Student: What is the target, and where does the binder sit?

Tutor: It is a YhzD-like protein from Bacillales. An antibody Fv is modelled against a site of strands, loops and helix, where hydrophobic side chains lie among acidic ones. All structures and binding changes here are computed, not measured.

Student: The target sequence is: MEELETVYVIETLEDLYVVEDEVFEGKVLDGVLELATQFNSRREANDFLAEMSEAGISGKIKEAKIFIKVMK

The starting Fv, numbered sequentially along each chain, is: VH: QVQLVQSGAEVKKPGASVKVSCKAFGYTFTKYYIHWVRQAPGQGLEWVGWINPEKGKTNYAQKFQGRVTMTRDTSISTAYMELSRLRSDDTAVYYCARMIPYLRTLDIWGQGTMVTVSS VL: DIQMTQSPSSVSASVGDRVTIACRASESIRRWLNWYQQRPGKAPQLLIYAASKLQSGVPSRFSGSGSGTDFTLTINSLQPEDFATYYCQQSYSKDFTFGGGTKLEIK

The predicted pose of the binder on its target:
């Protein structure tokens, strides 16, 4: 397994993540980490958290490491 | 305070059109979709469609395609639903509701607008 | 369209009872299910989102469960203000659909 990069994800409501919304424009909360929006910097993730807080929704920025494994 | 205030009751004849307004207060109007949901007397809730106030994009239930038009005026934070070629089974209370995009929830509802279609 | 089927269509219960309302989707909607309460003559109010998350201000006697196609709303220790009609609603697709409603009446 090879570590490629570090990205940032937003976790909220204990078990939901900010993900790209494939149905409506923008972002949505979903329980699937693998779909979580990958922010390239903590500042970018913080900017989105600020938007969420206007709707009364708080969250946490989590650092995520991306690994690649080539399967046979 | 966050609220949606709708226009008053309407009485229409079959074949006419009605346009209901929904004015938003206390939040950034363009950040939330507006859905329209109707309820015939004694019946359940029926989804009519939504509008994205920022871009003006709309999506309508198939039943209403070709008869409903949803618009908005962002300068006065107001959404509109117009229903044409009215018939008696369009008699219902029409609600607007704000959708929180991150949750896809209808968290704030207008008070409803009674539309009565009778000859 | 995703069809939402609620059962029962009505239920009679007494204050203090535990009431369970079922909602079934015609295809998997994962956790994209909301519950609304509508008191007579009033607009609906959001109770539960994402199948199990309580909306702010909703009493803890309300709970939701399920995923996929089968969902349940439970009211523990029914109160007088809980006599209303309850609707499930899927938000999985761009075309929202509501269940037919369950009227909760005082026995």
């Amino acid at each position: 397994m090879e570590e490629l990069e570090t990205v940032y994800v937003i976790e909220t409501l204990e078990d939901l993540y900010v993900v790209e919304d494939e149905v409506f424009e923008g972002k949505v909360l979903d329980g699937v980490l693998e779909l979580a929006t990958q922010f390239n910097s903590r500042r970018e993730a913080n900017d989105f958290l600020a938007e969420m807080s206007e709707a009364g929704i708080s969250g946490k920025i989590k650092e995520a490491k991306i690994f690649i494994k080539v399967m046979k | 305070q966050v609220q949606l205030v709708q226009s008053g009751a309407e009485v229409k004849k079959p074949g006419a059109s009605v346009k209901v307004s929904c004015k938003a207060f206390g939040y950034t109007f363009t950040k939330y979709y507006i859905h329209w949901v109707r309820q015939a007397p004694g019946q359940g809730l029926e989804w009519v469609g939504w509008i994205n106030p920022e871009k003006g994009k709309t999506n309508y239930a198939q039943k209403f395609q070709g008869r409903v038009t949803m618009t908005r005026d962002t300068s006065i934070s107001t959404a509109y639903m117009e229903l044409s070629r009215l018939r008696s089974d369009d008699t219902a209370v029409y609600y607007c509701a704000r959708m929180i995009p991150y949750l896809r929830t209808l968290d704030i509802w207008g008070q409803g607008t009674m539309v009565t279609v009778s000859s | 369209d995703i069809q939402m089927t609620q059962s029962p269509s009505s239920v009679s219960a007494s204050v203090g009872d535990r009431v369970t309302i079922a909602c079934r989707a015609s295809e998997s909607i994962r956790r994209w299910l909301n519950w609304y309460q509508q008191r007579p003559g009033k607009a609906p109010q959001l109770l539960i989102y994402a199948a199990s998350k309580l909306q702010s201000g909703v009493p803890s006697r309300f709970s939701g469960s399920g995923s996929g196609t089968d969902f349940t709303l439970t009211i523990n220790s029914l109160q007088p203000e809980d006599f209303a009609t309850y609707y499930c609603q899927q938000s999985y697709s761009k075309d929202f659909t509501f269940g037919g409603g369950t009227k909760l009446e005082i026995k």

True or false: proline in place of VH Tyr102 would boost affinity.

Tutor: False; predicted affinity goes down against the reference, meaning the best design so far. This CDR-H3 tyrosine rests against target Leu29, Phe48, Met52 and Ile57, and its backbone hydrogen-bonds to that of Leu29. The proline variant has no reliable placement, perhaps because proline constrains the loop and lacks a backbone NH.

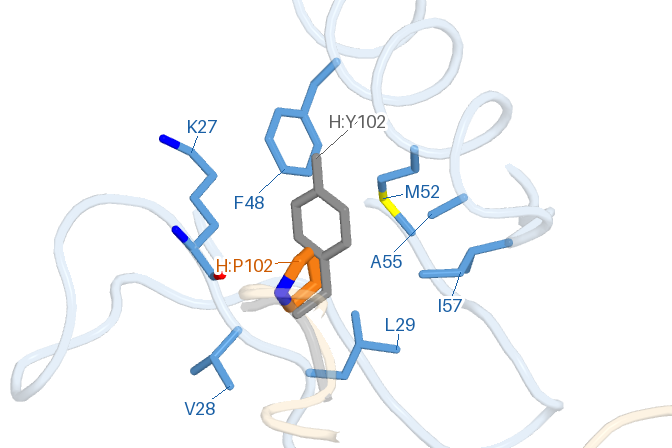
Proline (orange) in place of VH Tyr102 (gray), with target residues in blue, including Leu29, Phe48, Met52 and Ile57. Throughout, dashed lines are the polar contacts of just the one model drawn; only those that persist from model to model count as bonds in the text.

Student: Can lysine in place of VL Ser93 be regarded as beneficial?

Tutor: No, it is predicted to be inconsequential. This CDR-L3 serine only grazes target Val23 and Phe24, and lysine just brushes Val23, so the position seems peripheral.

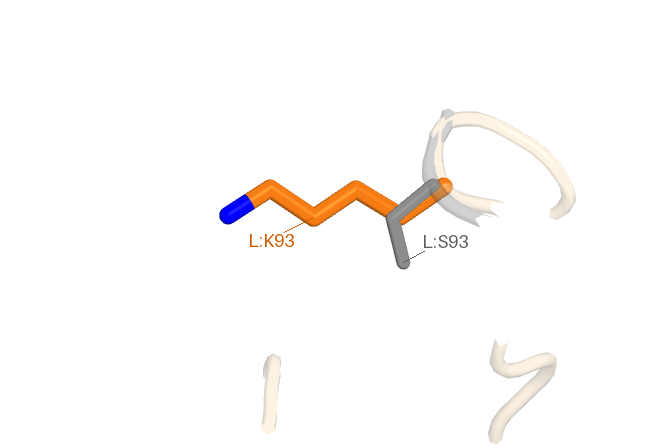
Lysine in place of VL Ser93, with no target residue near enough to draw.

Student: Compared with the reference, does isoleucine in place of VH Met99 improve binding?

Tutor: No, modelled binding declines. The CDR-H3 methionine lies against target Phe24, and with isoleucine the complex becomes uncertain. A branched side chain may fit poorly where a flexible one sits.

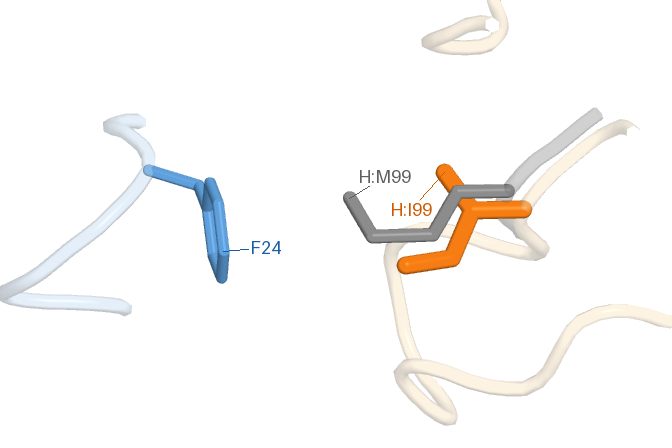
Isoleucine in place of VH Met99, beside target Phe24.

Student: Classify lysine in place of VH Tyr33: enhancing, neutral or detrimental?

Tutor: Strongly detrimental, in the prediction. This CDR-H1 tyrosine presses on target Phe24 and hydrogen-bonds to the Glu25 backbone. Lysine leaves no dependable binding geometry, plausibly because it trades an aromatic surface for a charge beside a hydrophobic ring.

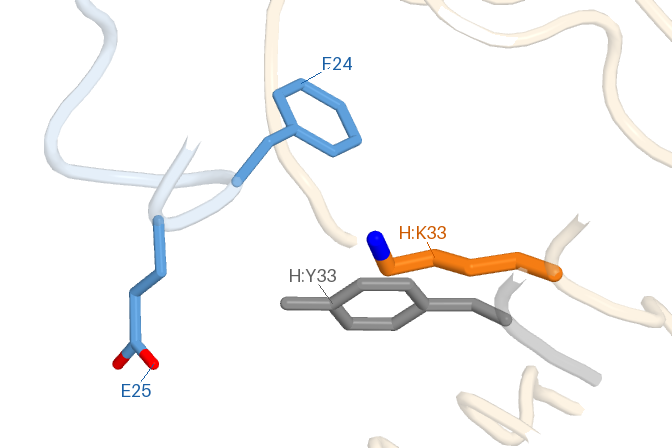
Lysine in place of VH Tyr33, near target Phe24 and Glu25.

Student: Does binding survive glutamate in place of VH Tyr102 intact?

Tutor: Yes, predicted binding is about level. Glutamate keeps the backbone bond to target Leu29 but loses tyrosine's packing, while VL Lys53 gains contact with target Leu16. That suggests the tyrosine ring brings little net benefit. A tie leaves the reference unchanged.

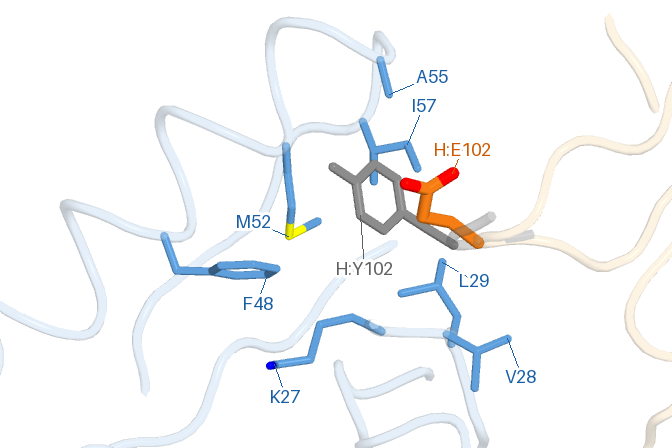
Glutamate in place of VH Tyr102, facing target Leu29, Phe48, Met52 and Ile57.

Student: True or false: serine in place of VL Lys53 would raise affinity.

Tutor: False; computed affinity stays level. This CDR-L2 lysine hydrogen-bonds to the backbone of target Leu13 and forms a salt bridge with Asp15, whereas serine merely skims Glu14 and Leu16. VL Arg31 also loses target Asp15 and VL Tyr49 loses Leu13, while VH Tyr102 gains target Lys27. The lost contacts appear dispensable in this design.

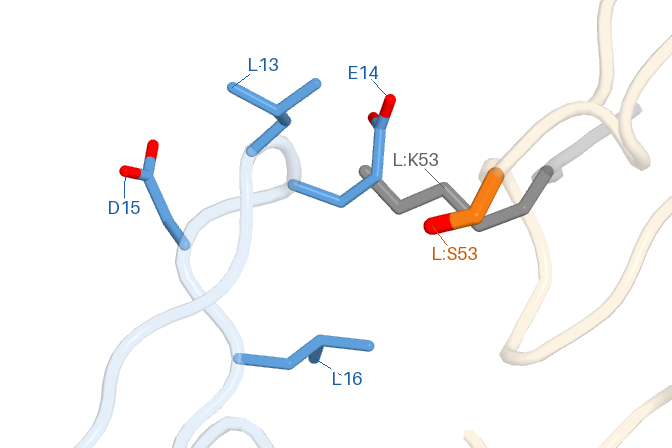
Serine in place of VL Lys53, alongside target Leu13, Glu14, Asp15 and Leu16.

Student: Is leucine in place of VH Tyr102 beneficial for engaging the target?

Tutor: Yes, the predicted benefit is large, and this becomes the reference. Leucine keeps the backbone bond and the contacts with target Leu29, Phe48, Met52 and Ile57, and adds Val28. VL Lys53 also reaches target Leu16. A compact, wholly nonpolar side chain probably fits this hydrophobic patch better than a long ring with a hydroxyl.

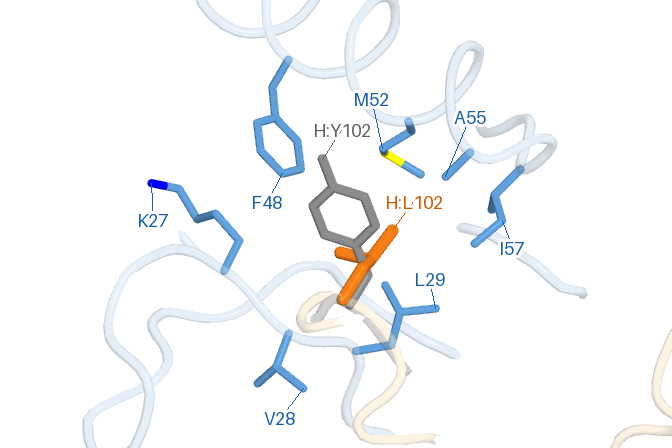
Leucine in place of VH Tyr102, among target Val28, Leu29, Phe48, Met52 and Ile57.

Student: Against that reference, does phenylalanine in place of VH Arg104 improve binding?

Tutor: No, predicted binding declines sharply. This CDR-H3 arginine forms a salt bridge with target Asp21 while lying along Val23, Phe24 and Val28. Phenylalanine cannot pair with the acid, which may be why no convincing complex emerges.

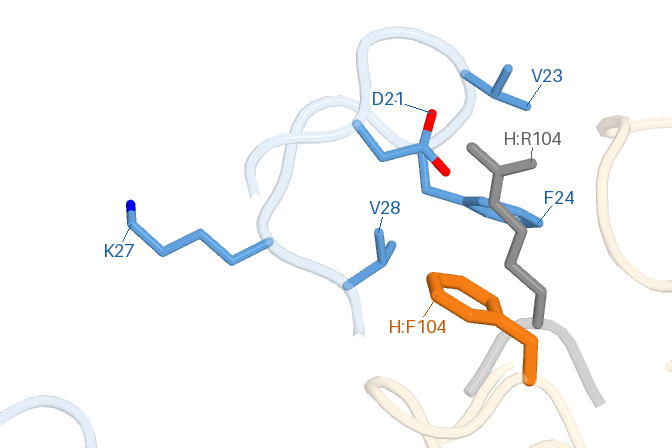
Phenylalanine in place of VH Arg104, near target Asp21, Val23, Phe24 and Val28.

Student: Is tyrosine in place of VL Lys53 enhancing, neutral or detrimental?

Tutor: Detrimental, as modelled. Tyrosine leans on target Glu14 and Leu16, giving up lysine's links to Leu13 and Asp15. VL Arg31 loses Asp15 too, and the hydrogen bond from VH Tyr33 shifts from the backbone of target Phe24 to that of Glu25. Serine sheds the same salt bridges harmlessly in the earlier reference, so the ring's bulk may be the problem.

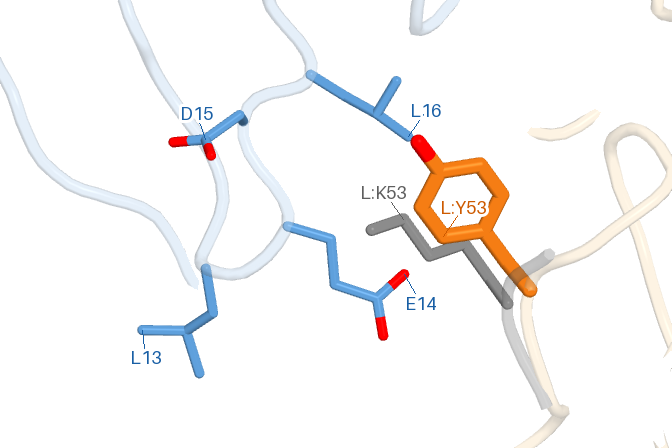
Tyrosine in place of VL Lys53, beside target Leu13, Glu14, Asp15 and Leu16.

Student: Does binding survive tryptophan in place of VH Arg104?

Tutor: No, it is expected to weaken greatly, and the Fv cannot be placed with confidence. Neither aromatic swap stands in for arginine, suggesting that the site needs a charge for target Asp21, a slender shape beside Val23, Phe24 and Val28, or both.

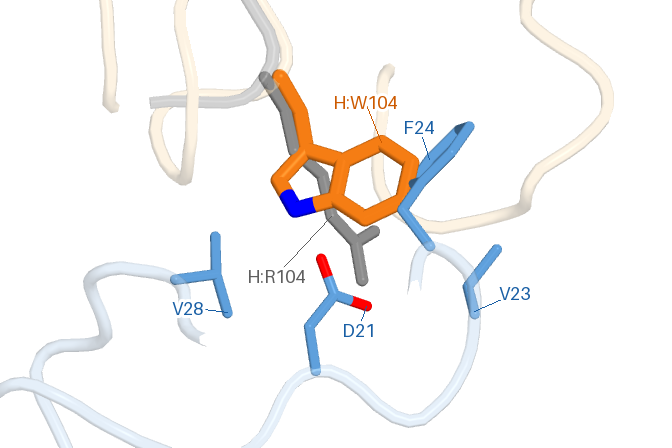
Tryptophan in place of VH Arg104, laid onto the earlier design's pose, with target Asp21, Val23, Phe24 and Val28.

Student: True or false: leucine in place of VL Tyr49 would boost affinity.

Tutor: False; predicted affinity holds steady. This framework tyrosine sits against target Leu13, which leucine hardly reaches. Loosening that contact seems to cost little overall.

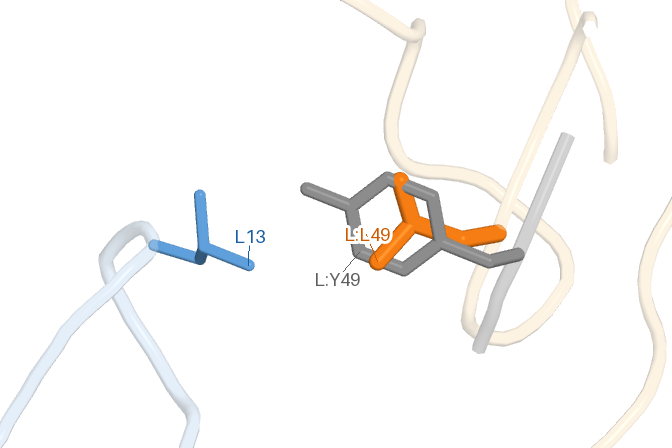
Leucine in place of VL Tyr49, near target Leu13.

Student: Can leucine in place of VH Met99 count as beneficial?

Tutor: No, it is predicted to be very detrimental. Methionine's contact with target Phe24 gives way to an unresolved binding arrangement. Both branched replacements do poorly, so shape probably matters here beyond hydrophobicity.

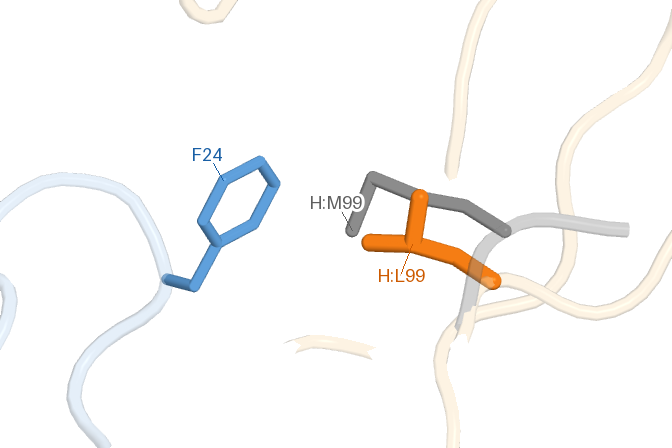
Leucine in place of VH Met99, next to target Phe24.

Student: Does glutamine in place of VH Leu102 bind better than the reference?

Tutor: No, computed binding declines in this trial. Glutamine retains the backbone bond to target Leu29, but of leucine's packing only Met52 remains. Target Glu54 exchanges its salt bridge with VH Lys31 for hydrogen bonds with VH Thr28 and Tyr32, and VH Tyr33 loses its bond to the target Phe24 backbone. A polar side chain apparently forfeits leucine's close hydrophobic fit.

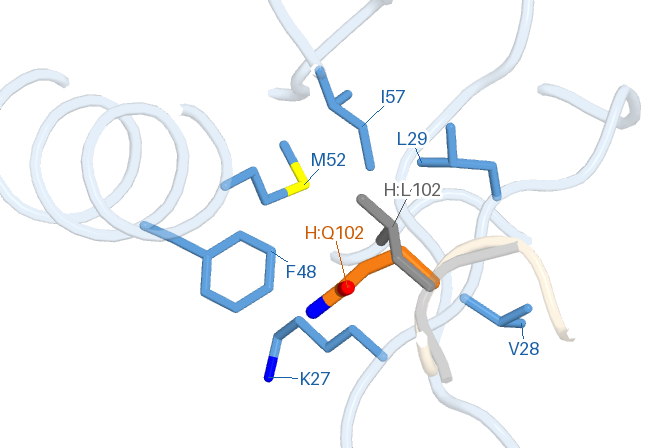
Glutamine in place of VH Leu102, among target Val28, Leu29, Phe48, Met52 and Ile57.

Student: How would you classify serine in place of VH Lys31?

Tutor: Neutral, by prediction. This CDR-H1 lysine pairs with target Glu54, while serine makes no lasting contact. Salt bridges often contribute little where water competes for the charges, which may apply here.

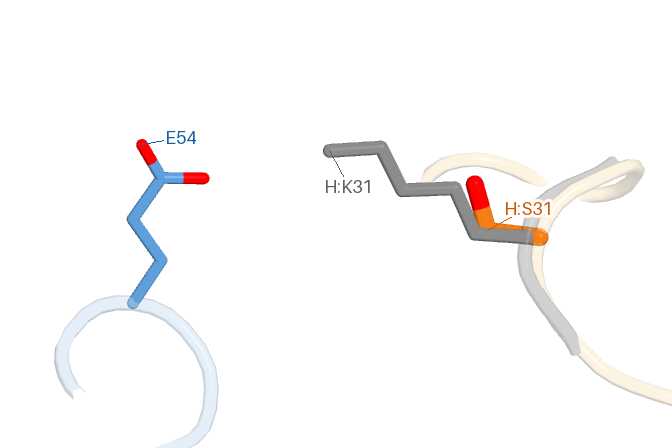
Serine in place of VH Lys31, near target Glu54.

Student: Does binding survive phenylalanine in place of VL Tyr49 intact?

Tutor: Yes, and it is predicted to improve, so the swap joins VH Leu102 in the reference. Both rings rest on target Leu13, so the contacts do not explain the gain. Possibly this nonpolar neighbour favors a ring without a hydroxyl.

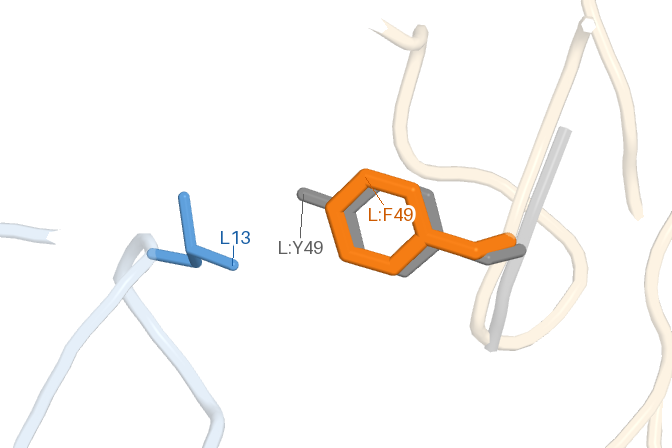
Phenylalanine in place of VL Tyr49, beside target Leu13.

Student: True or false: phenylalanine in place of VL Trp32 would raise affinity.

Tutor: True, predicted affinity goes up, and the swap is kept. In the reference this CDR-L1 tryptophan touches target Val28 and Asp30; phenylalanine keeps only Asp30. The smaller ring may be easier to accommodate, though the contacts alone do not show why.

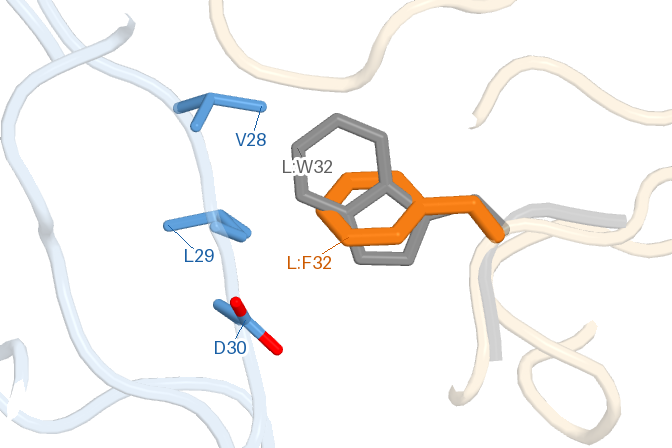
Phenylalanine in place of VL Trp32, near target Val28, Leu29 and Asp30.

Student: Which design ranks best overall?

Tutor: The one with VH Leu102, VL Phe49 and VL Phe32, which is predicted to bind far better than the start. Its sequence is: VH: QVQLVQSGAEVKKPGASVKVSCKAFGYTFTKYYIHWVRQAPGQGLEWVGWINPEKGKTNYAQKFQGRVTMTRDTSISTAYMELSRLRSDDTAVYYCARMIPLLRTLDIWGQGTMVTVSS VL: DIQMTQSPSSVSASVGDRVTIACRASESIRRFLNWYQQRPGKAPQLLIFAASKLQSGVPSRFSGSGSGTDFTLTINSLQPEDFATYYCQQSYSKDFTFGGGTKLEIK

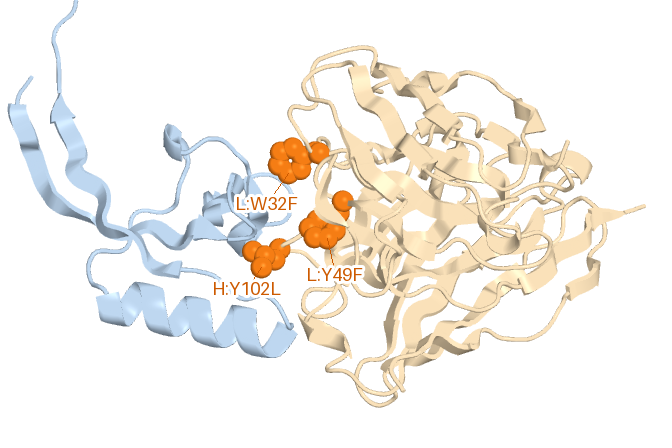
The whole final complex, with the target pale blue, the binder pale orange and side chains that differ from the start as orange spheres.

Student: What does this target want from a binder?

Tutor: The predictions favor leucine at VH 102, fitted against target Val28, Leu29, Phe48, Met52 and Ile57, with its backbone bonded to Leu29. Around target Phe24 they favor aromatic VH Tyr33, unbranched VH Met99 and VH Arg104, which also pairs with target Asp21. VH Trp50, VH Leu103 and VL Phe96 add packing, but no trial tests them. At VL 32 and 49, phenylalanine does best among the residues tried, while the salt bridges to target Asp15 and Glu54 look optional.

The predictions argue against proline or glutamine at VH 102, lysine at VH 33, branched side chains at VH 99, aromatics at VH 104 and tyrosine at VL 53.